# Tuning a nanobody against a bacterial core-binding domain protein

The target is a bacterial core-binding (CB) domain-containing protein, and the sequence used here may be just one domain of it.

Target sequence: MRAFRSDVLGFDAWCRGRGEQTVPARPEAIAAFLKDRGEKGAAPTWLARRKASLAKLHRLCRLPDPTVDDLVKLTLAALRREKGVAQKQAQP

Starting nanobody (VHH): QVQLQESGGGLVQAGGSLRLSCVASGRPSNMAVVVWFRQAPGKERKFVAAIIFTLIYYAESVKGRFTISRDNAKNTVHLQMNSLKPEDTAVYYCHSVLDENDPEYWGKGTQVTVSS

Predicted structure:
């Protein structure tokens, strides 16, 4: 399976449309990517895998991992709540 | 056993050019991810350039001066370094992941010295 390659190429295509660089990536760019794909229907597991692939990409390049930034973490958490995981916890 | 070997380093005057090579041996591979780093004395290794599948990225400090390329037939990646500056002086290392799930491989490094 070529999941890592597909994830990197997908993020790169998104970055090219926005003048962002794929490596090293800004945490803001990763957060915006995840939010964009989440708002267009991507499942939380899909989003988590892309985050993991981008972390691996930076590790392989021996660059700081931008996905550990709070902006990325909070974006993913918010998207998980919107996708219905938080629905069970929202009842007063 | 996979081994990486860098070559092409040397002494050159500012404004000159060098062409570095990184060769993998031991098993057939397209060197899916290759990253060049450099390390000046007393400094940490710093990213220089990467060829990642079909994608190419450069550190800002080398854009427009350095060009990375891959020759899959020879299992070799090149770093063409033009308009060299004294601050480019370092040991240059290649680093490769031959398959997405394989261990990392590192070369021994090649010295590049740019005199003013």
């Amino acid at each position: 399976m070529r999941a890592f390659r597909s994830d990197v190429l997908g993020f790169d295509a998104w970055c090219r449309g926005r003048g962002e660089q794929t490596v090293p990536a800004r945490p803001e760019a990763i957060a915006a990517f995840l939010k964009d794909r989440g708002e267009k229907g991507a499942a939380p597991t899909w989003l988590a895998r892309r985050k993991a692939s981008l972390a691996k990409l930076h590790r392989l390049c021996r660059l700081p991992d931008p996905t550990v930034d709070d902006l990325v973490k909070l974006t993913l958490a918010a998207l998980r709540r919107e996708k219905g995981v938080a629905q069970k916890q929202a009842q007063p | 056993q996979v081994q990486l070997q860098e070559s092409g380093g040397g002494l050159v005057q500012a404004g000159g050019s060098l062409r570095l090579s990184c060769v993998a041996s031991g098993r057939p591979s397209n060197m899916a991810v290759v990253v060049w780093f450099r390390q000046a004395p007393g400094k940490e290794r710093k990213f220089v350039a990467a060829i990642i599948f079909t994608l190419i990225y450069y550190a800002e400090s080398v854009k427009g001066r350095f060009t990375i390329s891959r020759d899959n037939a020879k299992n070799t990646v090149h770093l063409q370094m033009n308009s060299l500056k004294p601050e480019d002086t370092a040991v240059y290392y290649c680093h490769s992941v031959l398959d997405e799930n394989d261990p990392e491989y590192w070369g021994k490094g090649t010295q590049v010295t740019v005199s003013s």

The site on the target includes two helical stretches, Phe4 to Asp12 and Lys56 to Cys61, along with loop residues Gln21 to Val23, Arg62 and Leu63. Numbering is sequential along each chain and follows no antibody scheme. Every structure and binding outcome below is computed, not measured.

Each mutant is built on the baseline, meaning the best design so far, and compared with it.

## I52L, F53I and L55F

Making I52L, F53I and L55F together in CDR2 lowers predicted affinity. In the starting nanobody, Ile52 rests on target Leu57, Phe53 covers target Phe4, Arg5 and Val8, and Leu55 meets target Leu9 and Asp12. The mutant sits differently, with its new side chains against target Val8, Leu9 and Thr22, respectively. All three remain hydrophobic, which suggests that shape matters here too.

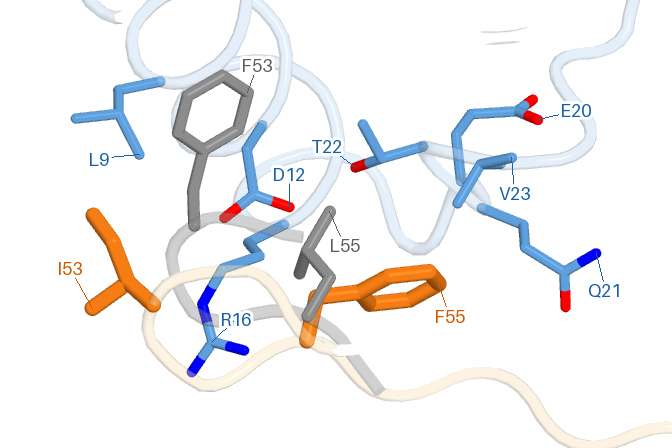
L55F and F53I near target Leu9, Asp12 and Thr22, with the old binder laid onto the new pose, old side chains gray, new ones orange and target residues blue. Only one of the repeated predictions is pictured each time, with dashes for its possible hydrogen bonds; some don't hold up in repeat predictions, and the text doesn't count them.

## F53R, L55I and E100D

The F53R, L55I and E100D mutant is expected to be a much weaker binder. It has no reliable pose, so its contacts cannot be read. Putting arginine where binder Phe53 lay against target Arg5 could cause repulsion, but the other substitutions may also contribute.

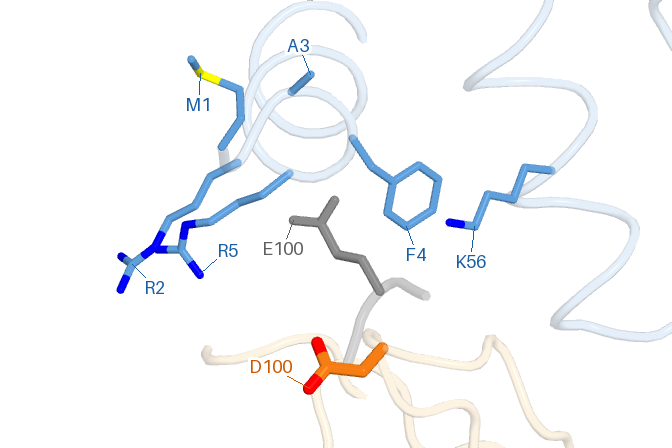
E100D near target Arg5 and Lys56, with the mutant laid onto the earlier pose.

## V33I

V33I, in CDR1, is predicted to stabilize the complex. Binder Val33 has no consistent partner, whereas isoleucine, one carbon larger, reaches target Leu60 and probably fills a hydrophobic gap. Binder Ile52 also picks up target Cys61, and binder Glu100 forms a salt bridge with target Lys56. V33I joins the baseline.

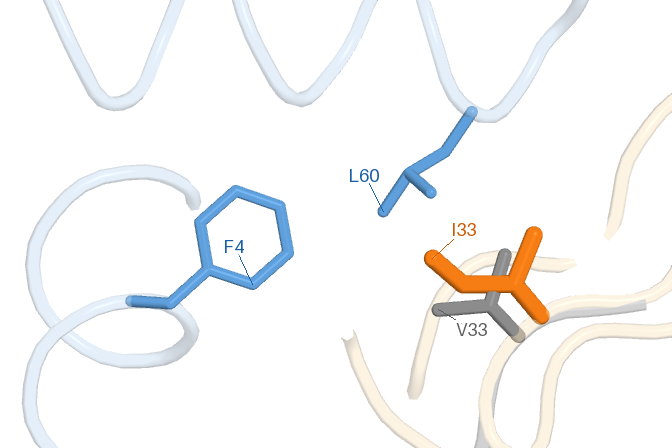
V33I beside target Phe4 and Leu60.

## D102G

With D102G in CDR3, predicted affinity is lower. Neither residue steadily touches the target, so the effect looks indirect, perhaps through glycine loosening the loop. Despite some gains elsewhere, binder His95 loses its hydrogen bond to the backbone of target Leu60, and binder Val97 comes off that same leucine.

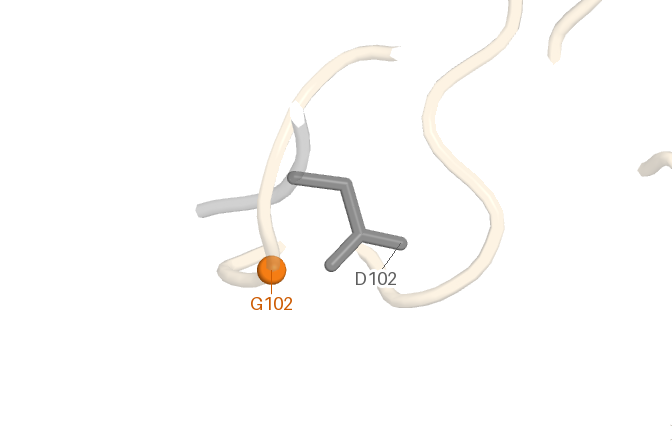
D102G, with no target residue close enough to draw.

## E100D

On its own, the CDR3 substitution E100D is predicted to destabilize the complex. Aspartate keeps the salt bridge to target Lys56 and even adds contact with target Phe4. However, binder Ile33, Ile52 and Phe53 separate from target Leu60, Cys61 and Val8, respectively. Holding the bridge with a shorter side chain may come at the expense of packing elsewhere.

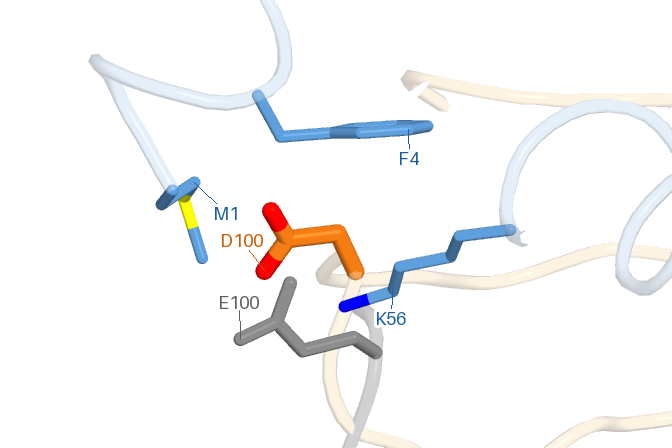
E100D among target Met1, Phe4 and Lys56.

## F53K, Y57F and E100T

Predicted affinity is far lower when F53K, Y57F and E100T are combined. The nanobody moves, leaving its Lys53 against target Met1 and off the patch that phenylalanine covered. In CDR2, Phe57 cannot make tyrosine's hydrogen bond to target Asp12, while binder Thr100 gives up the bridge to target Lys56. The effects of these losses cannot be separated.

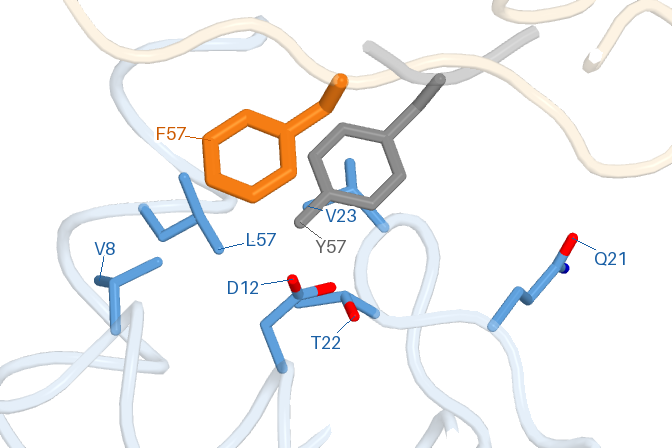
Y57F near target Val8, Asp12, Thr22 and Val23.

## I33L, L55A and Y57I

I33L, L55A and Y57I give what is expected to be a far weaker binder, with no dependable placement on the target. In the baseline, binder Leu55 and Tyr57 together cover target Leu9, Asp12 and the Gln21 to Val23 loop. Shrinking both plausibly removes too much surface, and I33L may also alter the fit against target Leu60.

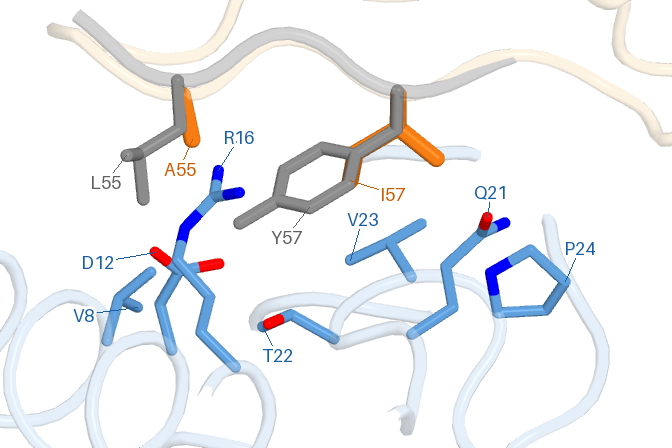
Y57I and L55A near target Asp12, Thr22 and Val23, with the mutant laid onto the earlier pose.

## F53G

F53G alone is predicted to destabilize the complex severely. Where the ring spanned target Phe4, Arg5 and Val8, glycine only grazes Arg5. The nanobody shifts, and its Ile52 leaves target Leu57 and Cys61. The ring appears to anchor CDR2, although glycine's flexibility could add to the damage.

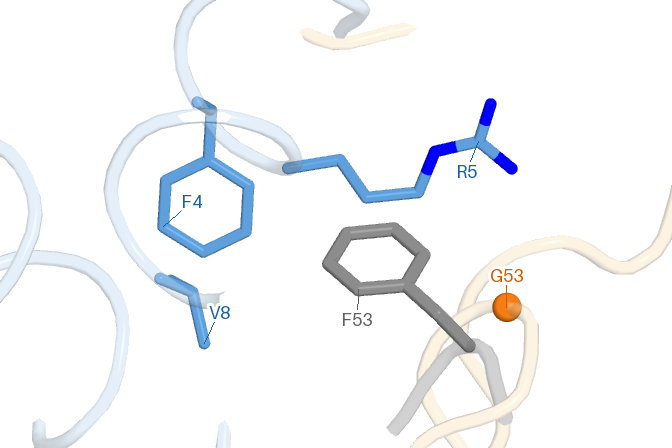
F53G opposite target Phe4, Arg5 and Val8.

## F53L

F53L lowers predicted affinity, though less than glycine does. Leucine still lies against target Arg5 but misses Phe4 and Val8, and binder Glu100 loses its bridge to target Lys56. A smaller aliphatic group seems to do only part of the job of a broad aromatic ring.

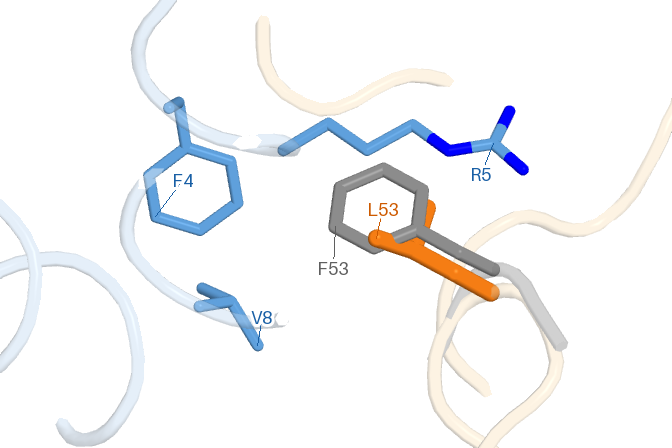
F53L beside target Phe4, Arg5 and Val8.

## E100I

The E100I mutant is expected to be a weaker binder. Isoleucine keeps contact with target Met1 and Lys56 and adds Phe4, but it cannot form a salt bridge. Taken with E100D, this suggests that both the charge and the reach of glutamate matter in this baseline.

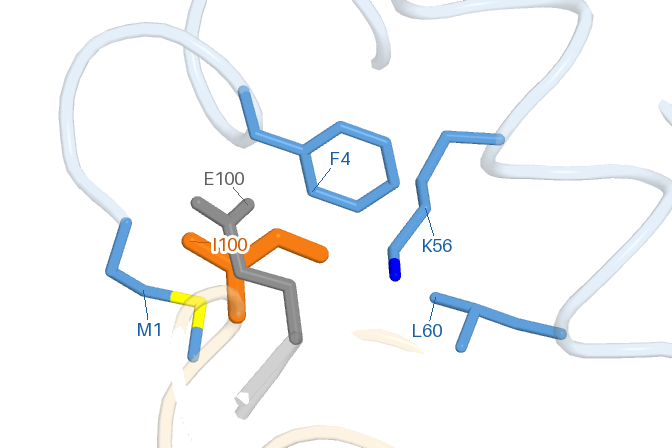
E100I near target Met1, Phe4, Lys56 and Leu60.

## I33Y

I33Y leaves predicted affinity about the same. Tyrosine retains target Leu60 and extends to target Phe4 and Leu57. In exchange, binder Phe53 loses target Phe4, and binder His95 loses its hydrogen bond to target Leu60. The gains and losses seem to cancel, and the baseline keeps isoleucine.

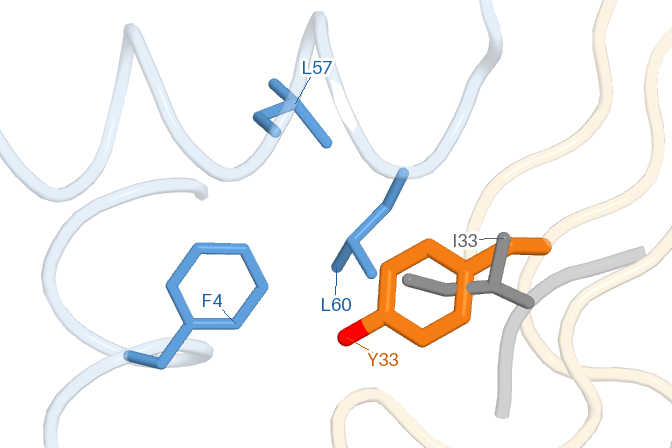
I33Y with target Phe4, Leu57 and Leu60.

## F53V, L55D and E100D

Together, F53V, L55D and E100D are predicted to destabilize the complex greatly. No trustworthy pose emerges, so any explanation is tentative. Valine removes the binder's ring at 53, aspartate at 55 would put a negative charge beside target Asp12, and E100D is already unfavorable alone.

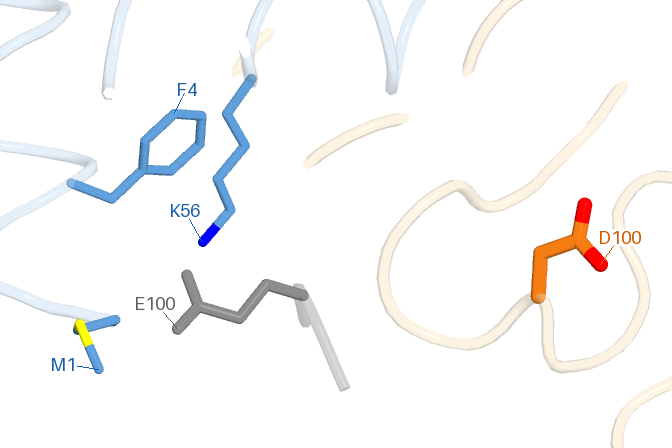
E100D near target Met1, Phe4 and Lys56, with the mutant laid onto the earlier pose.

## I33F, V35L and F53R

For I33F, V35L and F53R, predicted affinity is much lower, and the binding geometry is uncertain. The larger CDR1 residues might crowd target Leu60 and Cys61, although the tolerance of tyrosine at 33 argues against bulk there being the problem. Losing binder Phe53 is a likelier cause, given the single substitutions at that position.

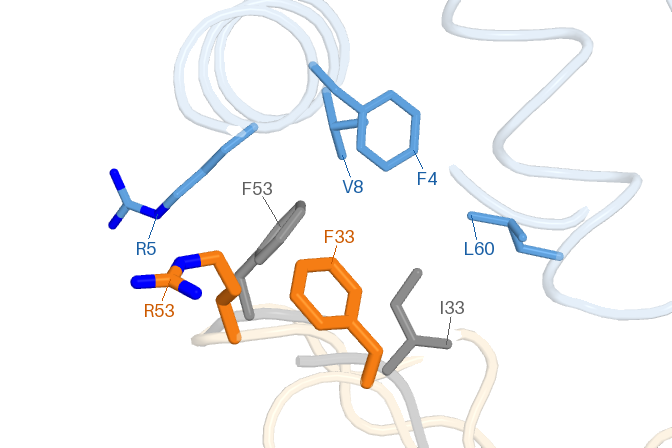
F53R and I33F near target Phe4, Arg5 and Leu60, with the mutant laid onto the earlier pose.

## V97E

With V97E in CDR3, the nanobody is expected to be a stronger binder. Valine touches only target Leu60. Glutamate keeps that contact and forms salt bridges with target Lys56 and Arg59, so it seems well matched to a leucine bordered by positive charges.

The pose adjusts, bringing binder Ile33 onto target Met1 and Phe4, while the nanobody's framework Phe47 replaces its Val35 and Ile52 against target Cys61. The baseline now carries V33I and V97E.

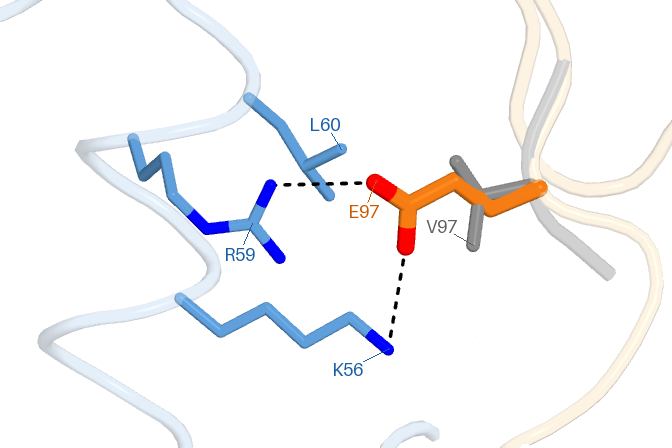
V97E with target Lys56, Arg59 and Leu60, the old binder laid onto the new pose.

## L55A

L55A makes predicted affinity far lower. In the current baseline, binder Leu55 nestles among target Val8, Asp12, Thr22 and Leu57. Alanine reaches only Asp12, and the nanobody repositions. Leucine probably fills the space where the two helices and the loop meet, which a methyl group cannot do.

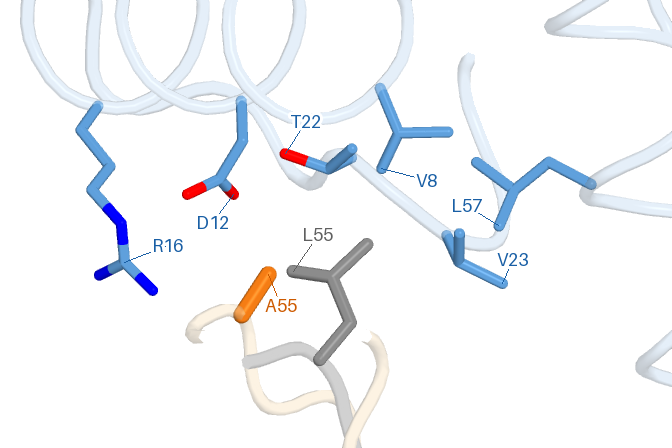
L55A among target Val8, Asp12, Thr22 and Leu57.

## Y57F, D99E and P103A

The combination of Y57F, D99E and P103A is predicted to stabilize the complex. As the pose changes, the binder's ring at 57 moves from target Pro24, Cys61 and Leu63 to Thr22 and Val23. In CDR3, Asp99 only brushes target Met1, whereas the longer Glu99 forms a salt bridge with target Arg5. Binder position 103 has no steady contact before or after.

The new bridge is a plausible contributor, but no mutant isolates any of these substitutions. All three enter the baseline.

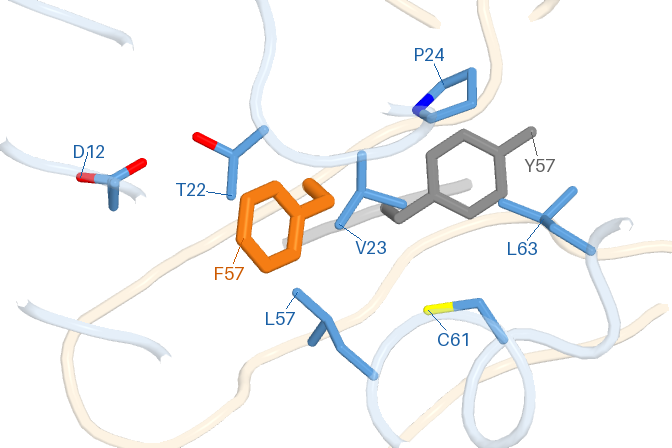
Y57F near target Thr22, Val23, Pro24, Cys61 and Leu63.

## L55T

The L55T mutant is expected to be a much weaker binder. Leucine lies against target Leu9 and Asp12, while threonine hydrogen-bonds to Asp12 and touches target Thr22. Binder Thr54 adds hydrogen bonds to target Asp12 and Arg16, but binder Phe53 and Phe57 lose target Phe4 and Thr22, respectively. Polar groups must shed water to pair up, so the new bonds may not repay the lost packing.

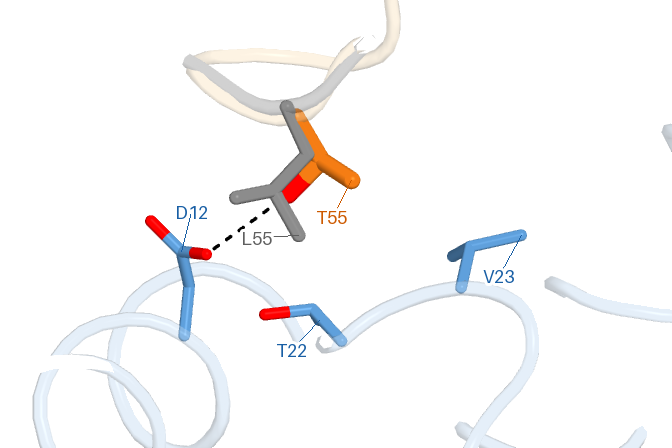
L55T near target Asp12, Thr22 and Val23, with the old binder laid onto the new pose.

## The resulting nanobody

The best design carries V33I, Y57F, V97E, D99E and P103A. Its predicted affinity is far higher than that of the starting nanobody, and its interface is modelled with confidence.

Final sequence: QVQLQESGGGLVQAGGSLRLSCVASGRPSNMAIVVWFRQAPGKERKFVAAIIFTLIFYAESVKGRFTISRDNAKNTVHLQMNSLKPEDTAVYYCHSELEENDAEYWGKGTQVTVSS

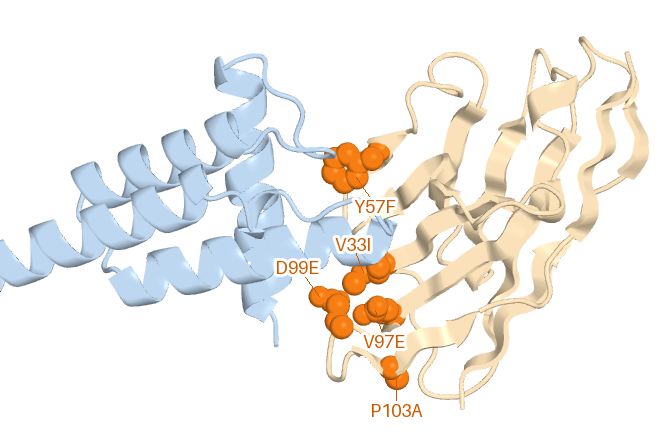
The whole final complex, with the target pale blue, the binder pale orange and side chains that differ from the start as orange spheres.

## What this target wants from a binder

The predictions favor a hydrophobic center built on binder Phe53, across target Phe4, Arg5 and Val8, and binder Leu55, against target Leu9 and Asp12. Binder position 33 benefits from enough length to reach target Leu60, with isoleucine and tyrosine doing about equally well. Binder Ile52 and Phe57 extend the packing to target Leu57, Thr22 and Val23. The nanobody's framework Phe37, Phe47 and Trp106 cover target Cys61 to Leu63, though no mutant tests them.

Around that center, the predictions favor an acidic CDR3 facing the target's basic residues. In the final model, binder Glu97 and Glu104 pair with target Arg59, binder Glu99 with target Arg5, and binder Asp102 with target Lys56. Glu97 has the clearest individual support. Glu100 also beats both single replacements in an earlier baseline, although it is not among the final contacts.

The changes to avoid, on these predictions, are shrinking binder Phe53 or Leu55, trading their packing for polar or charged groups, and stripping the acidic side chains from CDR3.